Interviewer: A phenylalanine on a strand, next to a helix, marks this site on the ribosomal processing cysteine protease Prp from Anaerococcus.

The target sequence is: MINVDLLIKEGRTVGYEIRGHADFAEHGTDIVCSAVTILAYTCINTLDKYVTDVDFIDDGDILKLKTCENSKEVDVVFDYFETGIQTLLGNYSDYVKLNYKET

The starting binder, a nanobody, is: QLQLVESGGGLVQPGGSLRLSCAASGFIFFLMWMAWVRQPHGKGLEYIATISADGRKIWYSDSVKGRFTISRDNAKNTLYLQMNSLKPEDTAMYYCARLYKQNKEFGISYKGQGTQVTVSS

A model of the two together, with the target as the first chain:
């Protein structure tokens, strides 16, 4: 089970924390984990184009992202990330959870 | 299995050049921020160059700026360090590292085993 927590402050997404792994097929491929990884790191790398500073940690157990900058571009990038996770939930809800946490 | 394997080290005279390579496997290389770090014998680690996932943002320490060039080939999962105008003080073990960034400071998520560079007359 992968847990995706979107971090909310004053009605805006300011980051996320992602924990866990889906234990998928023995083919050695974790489709859900790979999809979440691509969504999360693409969000980090896209935000890096629009904000002065992006904070992220990946220690193998948890992937965290936070930013203090607010803009329309940041809101759109986080919208894309959220939409990507919601798209996964349509077929993989047994393996991924999406939660919202006020900060 | 996550791996970073450095190569290209060796013995070189002052003023010489070397090109280091780092072969990455077991993770999605083109998503990750990378660095070269070095450790002189009996001393701590020094960050010498960092590079963002797409290669757009690059940083060099003052000790190597203008002499060293970090680059990456995302299609080959390979990180490079071109070292020119080598000096005896560049003698160290050189490591390829996968980065994170917190509070505007870099940290290391994973580091390879290293390749020795020795600059001596």
């Amino acid at each position: 089970m992968i847990n995706v927590d979107l971090l909310i402050k004053e009605g805006r997404t300011v980051g996320y924390e992602i924990r866990g792994h889906a234990d998928f097929a023995e083919h050695g491929t974790d489709i859900v984990c790979s999809a979440v990884t691509i969504l999360a790191y693409t969000c980090i790398n896209t935000l890096d184009k629009y904000v002065t500073d992006v904070d992220f940690i990946d220690d193998g157990d948890i992937l965290k992202l936070k930013t203090c900058e607010n803009s329309k571009e940041v809101d759109v990038v986080f919208d894309y990330f959220e939409t990507g996770i919601q798209t996964l939930l349509g077929n993989y809800s047994d393996y991924v959870k999406l939660n919202y946490k006020e900060t | 299995q996550l791996q970073l394997v450095e190569s290209g080290g060796g013995l070189v005279q002052p003023g010489g050049s070397l090109r280091l390579s780092c072969a990455a496997s077991g993770f999605i290389f083109f998503l990750m921020w990378m660095a070269w770090v070095r450790q002189p014998h009996g001393k701590g680690l020094e960050y010498i160059a960092t590079i963002s996932a797409d290669g757009r943002k690059i940083w060099y320490s003052d000790s190597v700026k203008g002499r060293f060039t970090i680059s990456r080939d995302n299609a080959k999962n390979t990180l490079y360090l071109q070292m020119n105008s080598l000096k005896p003080e560049d003698t160290a073990m050189y490591y390829c590292a996968r980065l994170y960034k917190q509070n505007k400071e870099f940290g290391i998520s994973y580091k390879g085993q290293g390749t020795q560079v020795t600059v001596s007359s």

How do they meet?

Designer: The structures and binding effects here all come from a model's predictions, not from measurement. Numbering is sequential along each chain, with no antibody scheme. That phenylalanine, target F56, is touched by binder W33, Y100 and K101. Binder I28, L31 and M32 lie along the target's helix, while binder K57, R98 and K101 pair with target D48, D58 and D53, respectively.

Interviewer: What does the binder mutation R56->N do?

Designer: Computed binding stays about level. The arginine rests against target K49, whereas asparagine finds no lasting partner, which suggests that this contact contributes little. The starting design remains the running best.

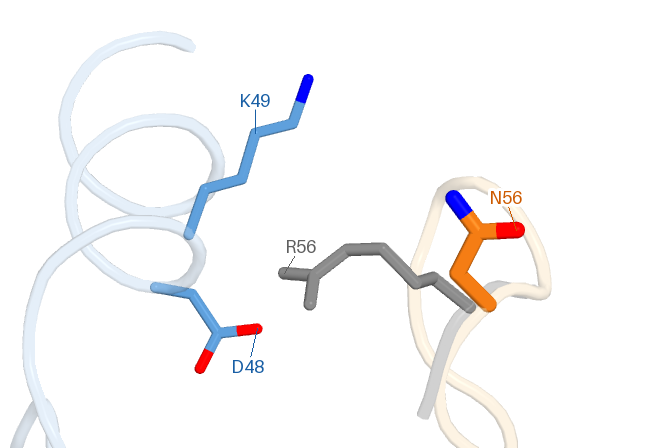
R56->N near target D48 and K49, with the old side chain gray, the new one orange and target residues blue. Each close-up shows one of several predicted models, with close polar atoms joined by dashes; the text counts only contacts that most of the models share.

Interviewer: And R56->P together with Y100->L?

Designer: That variant is far less likely to bind, by the model. It has no reliable placement on the target, where R56 had touched target K49 and Y100 had covered target F56 and I57. Proline may strain its loop, and leucine may cover the strand poorly, but their effects cannot be separated.

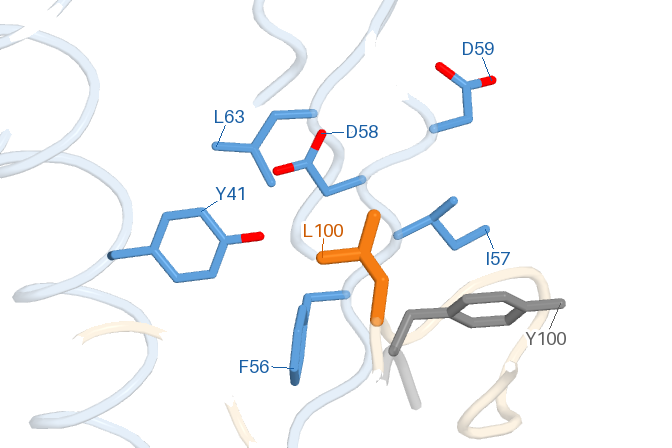
Y100->L, with the variant laid onto the earlier design's pose, near target Y41, F56, I57 and D58.

Interviewer: What about W33->H with K104->Y?

Designer: The predicted effect is negative. Binder W33 hydrogen-bonds to target N45 and lies against D48, V54 and F56, spanning helix and strand. Histidine offers only a hydrogen bond to target D48, and binder Y100 loses target F56. The new tyrosine touches target T52 as well as D53, and binder K101 gains a salt bridge to target D48. Reduced cover of F56 may be the cost, though neither mutation is isolated.

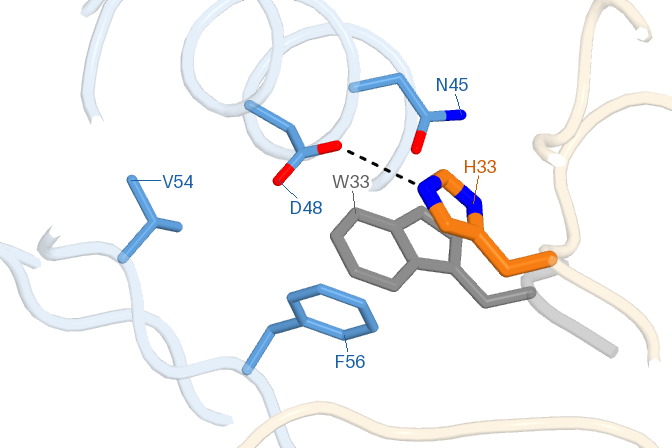
W33->H beside target N45, D48, V54 and F56.

Interviewer: How does W33->A fare on its own?

Designer: Computed binding goes down. Alanine makes no stable contact, the nanobody shifts, and binder K57 loses its hydrogen bond to the backbone of target D48. A methyl group is probably too short to reach the surface that tryptophan covers.

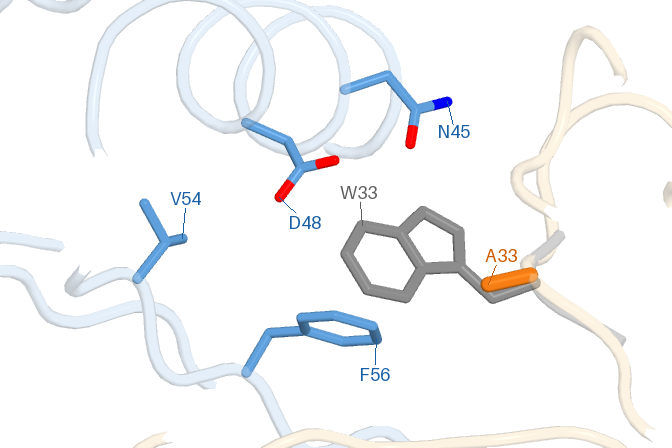
W33->A with target N45, D48, V54 and F56.

Interviewer: And W33->Q?

Designer: The predicted effect is roughly neutral. Glutamine keeps only the contact with target F56. Binder I28 picks up target T37 and binder K101 forms a salt bridge to target D48, while binder K57 loses its backbone bond to D48 and binder Q102 leaves target I57. Reaching F56, which histidine and alanine fail to do, may be what matters here. The running best is unchanged.

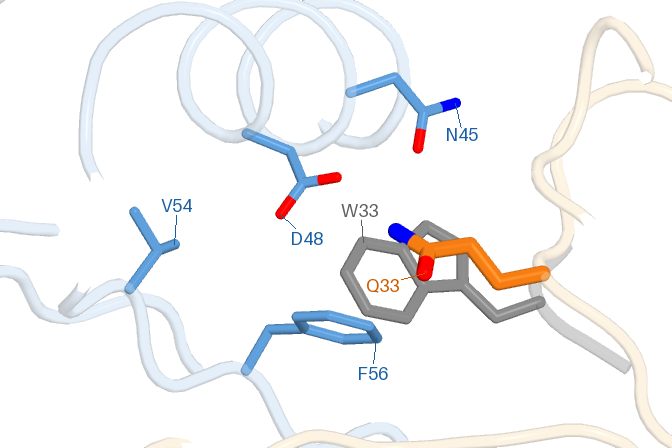
W33->Q among target N45, D48, V54 and F56.

Interviewer: What happens with R98->A?

Designer: By the model, the variant is less likely to bind. Alanine cannot make the arginine's salt bridge to target D58, and the nanobody's position becomes uncertain. That charge pair plausibly helps locate the binder along the strand.

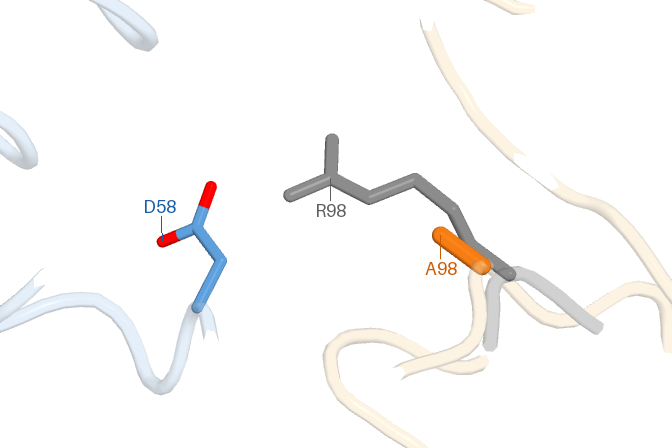
R98->A opposite target D58.

Interviewer: Suppose L31->M is combined with R56->N?

Designer: Computed binding falls. Binder L31 sits on target I38 and Y41, with its backbone hydrogen-bonded to target N45, but the variant gives no trustworthy arrangement to compare. Since R56->N alone changes little, suspicion falls on the methionine or the combination. Branched leucine may fit this helix better than a longer, flexible chain.

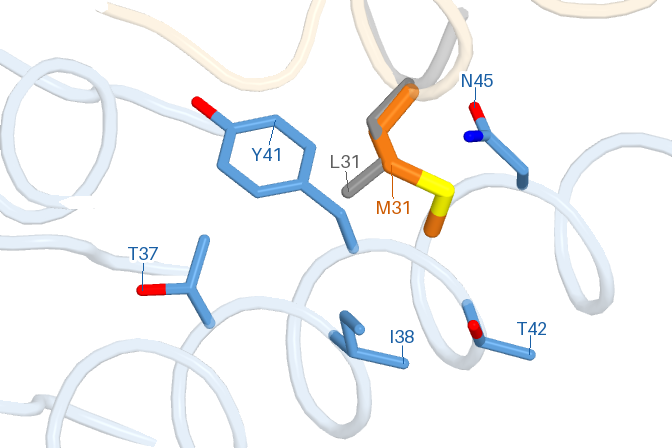
L31->M against target T37, I38, Y41, T42 and N45.

Interviewer: What does Q102->Y do?

Designer: The predicted effect is positive, and this variant becomes the running best. Glutamine touches only target I57, whereas tyrosine spreads over D55, F56, I57 and K66. Binder Y100 also reaches target D58, although binder K101 stops packing against target F56 and binder K104 leaves target D53. A broad, flat ring seems well suited to this strand surface.

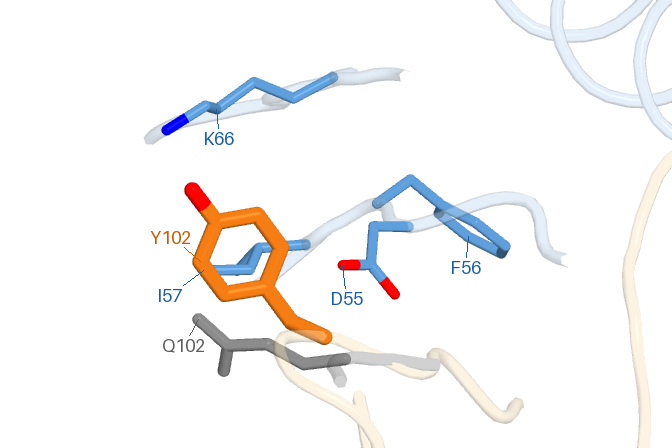
Q102->Y over target D55, F56, I57 and K66.

Interviewer: Starting from that design, what about Y102->K?

Designer: Computed binding drops. Lysine retains only target I57. The earlier packing of binder K101 and K104 returns, but binder Y100 loses target D58, and binder R56 loses a salt bridge to target D48 present in the running best. A slender chain apparently cannot replace the ring's coverage.

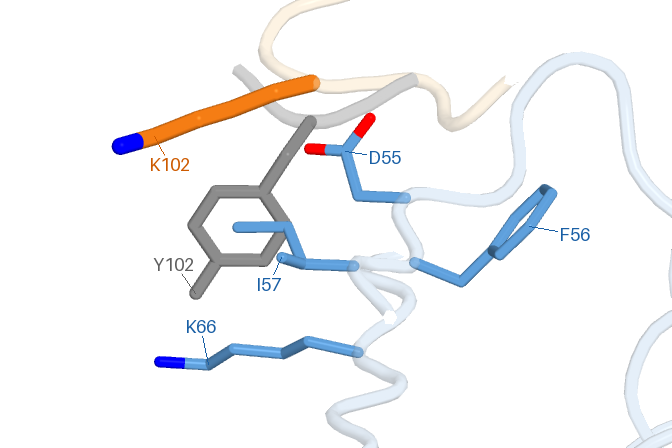
Y102->K beside target D55, F56, I57 and K66.

Interviewer: And Y102->R?

Designer: This variant is also less likely to bind, by the model. Arginine likewise touches only target I57, forming no salt bridge with nearby D55. Binder R56 loses its pairing with target D48 and sits near the like-charged target K49. Length and positive charge seem poor substitutes for an aromatic face.

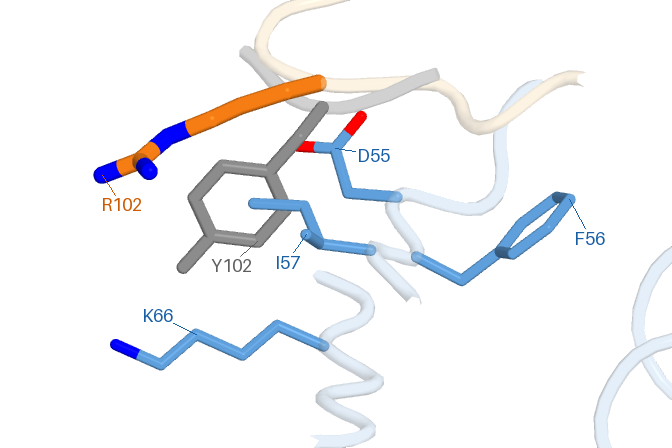
Y102->R with target D55, F56, I57 and K66.

Interviewer: How does Y100->I compare?

Designer: Its predicted effect is negative. Isoleucine keeps target F56 and I57 but misses D58, and binder Y102 slips off target D55 and F56. Binder K101 and K104 regain contact with target D53, evidently without compensating. The ring at binder position 100 may both extend along the strand and help seat Y102.

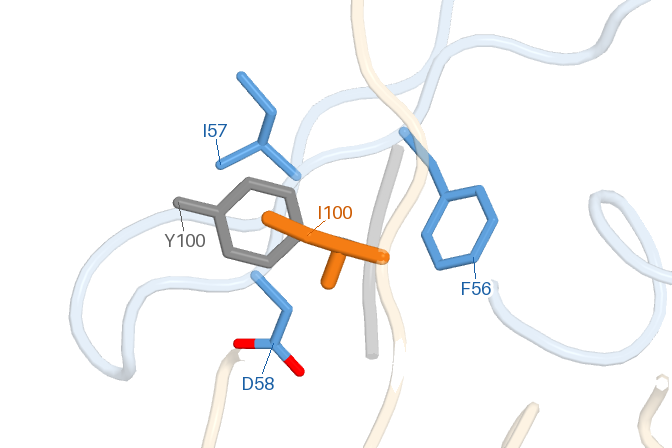
Y100->I next to target F56, I57 and D58.

Interviewer: What if Y102->R comes with N103->R?

Designer: Computed binding goes down. Binder position 102 again shrinks its footprint to target I57. Binder N103 makes a backbone hydrogen bond to target D55, while its replacement only grazes that residue. Y102->R is already unfavorable alone, so the second mutation's share is unclear.

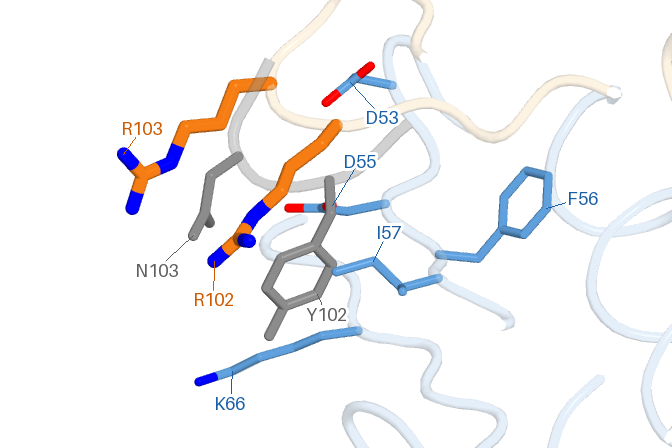
Y102->R and N103->R near target D53, D55, F56, I57 and K66.

Interviewer: What about K101->W?

Designer: The model makes this variant far less likely to bind. In the running best, binder K101 and target F56 are hydrogen-bonded backbone to backbone, as neighboring strands are. With tryptophan, no dependable binding geometry emerges. Its bulk may disrupt that pairing, and losing a positive charge near target D53 may add to the cost.

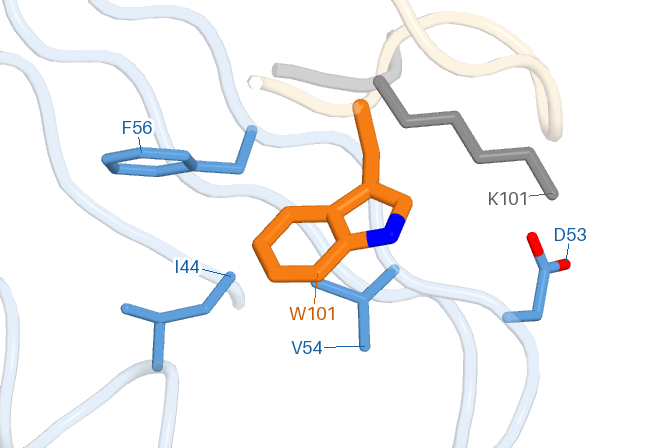
K101->W among target I44, D53, V54 and F56.

Interviewer: And Y102->V?

Designer: The predicted effect is negative, so tyrosine stays. Valine holds target I57 but gives up D55, F56 and K66. As with lysine or arginine alone, binder Y100 loses target D58 and binder R56 loses its salt bridge. Being hydrophobic does not appear to be enough without the ring's reach.

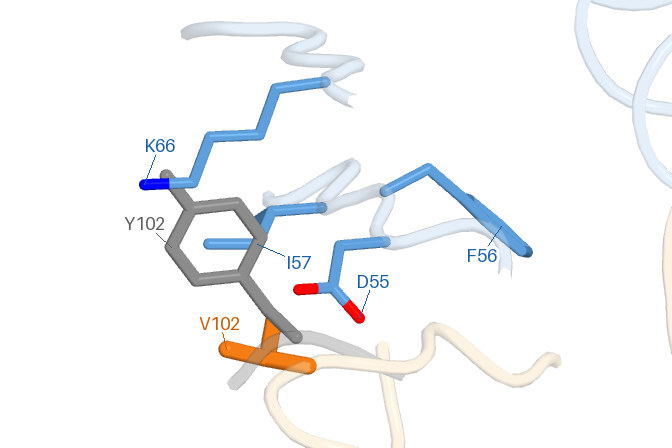
Y102->V against target D55, F56, I57 and K66.

Interviewer: What comes of W33->L with Y100->W?

Designer: Computed binding goes up, and both mutations enter the running best. Leucine keeps target F56 but loses D48 and the hydrogen bond to N45. Binder W100 touches target F56, I57 and D58, just as tyrosine does. Elsewhere, binder L31 gains target T37 and binder R56 loses its salt bridge. These contacts do not clearly explain the gain, and this pair alone cannot assign the credit.

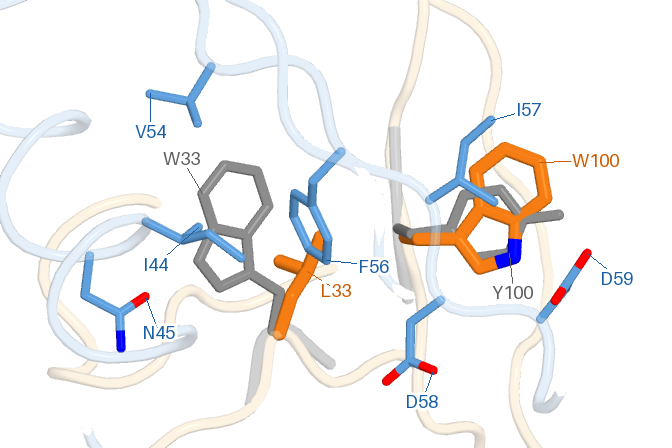
Y100->W and W33->L near target N45, V54, F56, I57 and D58.

Interviewer: And L33->W in that design?

Designer: It is more likely to bind, by the model, and becomes the running best. Where leucine touches only target F56, tryptophan adds D48, V54 and the hydrogen bond to N45. Binder R56 pairs with target D48 and touches K49, while binder K57 bonds to the backbone of target T52. This variant differs from the Q102->Y design only by Y100->W, so that mutation is favorable in its own right, perhaps because the larger ring covers the same residues more fully.

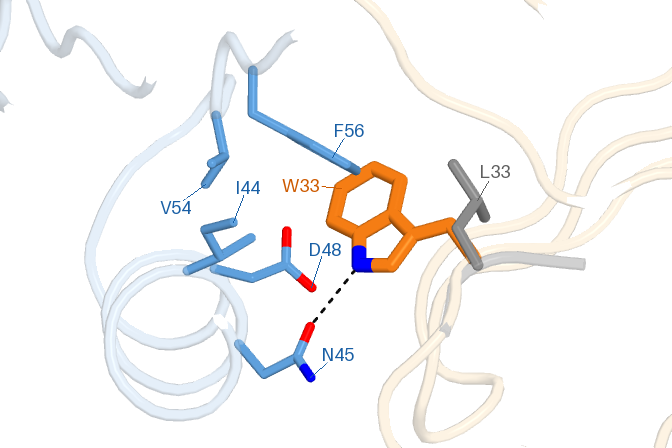
L33->W beside target I44, N45, D48, V54 and F56.

Interviewer: Which design ranks highest overall?

Designer: That one, carrying Y100->W and Q102->Y. By the model it is far more likely to bind than the start, and its interface is predicted with confidence.

Its sequence is: QLQLVESGGGLVQPGGSLRLSCAASGFIFFLMWMAWVRQPHGKGLEYIATISADGRKIWYSDSVKGRFTISRDNAKNTLYLQMNSLKPEDTAMYYCARLWKYNKEFGISYKGQGTQVTVSS

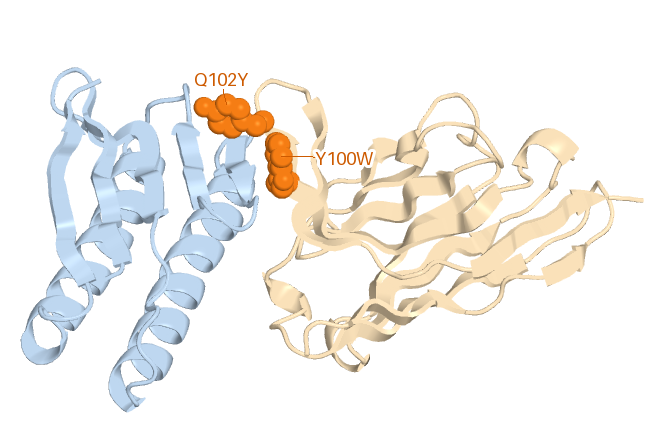
The whole final complex, with the target pale blue, the binder pale orange and side chains that differ from the start as orange spheres.

Interviewer: So what does this target want from a binder?

Designer: The predictions favor broad aromatic side chains along the target strand from D55 to D58. Tryptophan at binder position 100 covers it and bonds to the backbone of target D58, while tyrosine at 102 lies across it and bonds to target K64. Between them, binder K101 pairs with the backbone of target F56. At binder position 33, tryptophan is favored, linking helix and strand, though glutamine is tolerated in the starting design.

Around that core, the predictions favor keeping binder L31 on target Y41, and positive residues facing the target's aspartates, notably binder R98 opposite D58. Binder R56 looks more negotiable, at least in the starting design. They disfavor alanine at binder position 33 or 98, isoleucine at 100, tryptophan at 101, and lysine, arginine or valine in place of the ring at 102.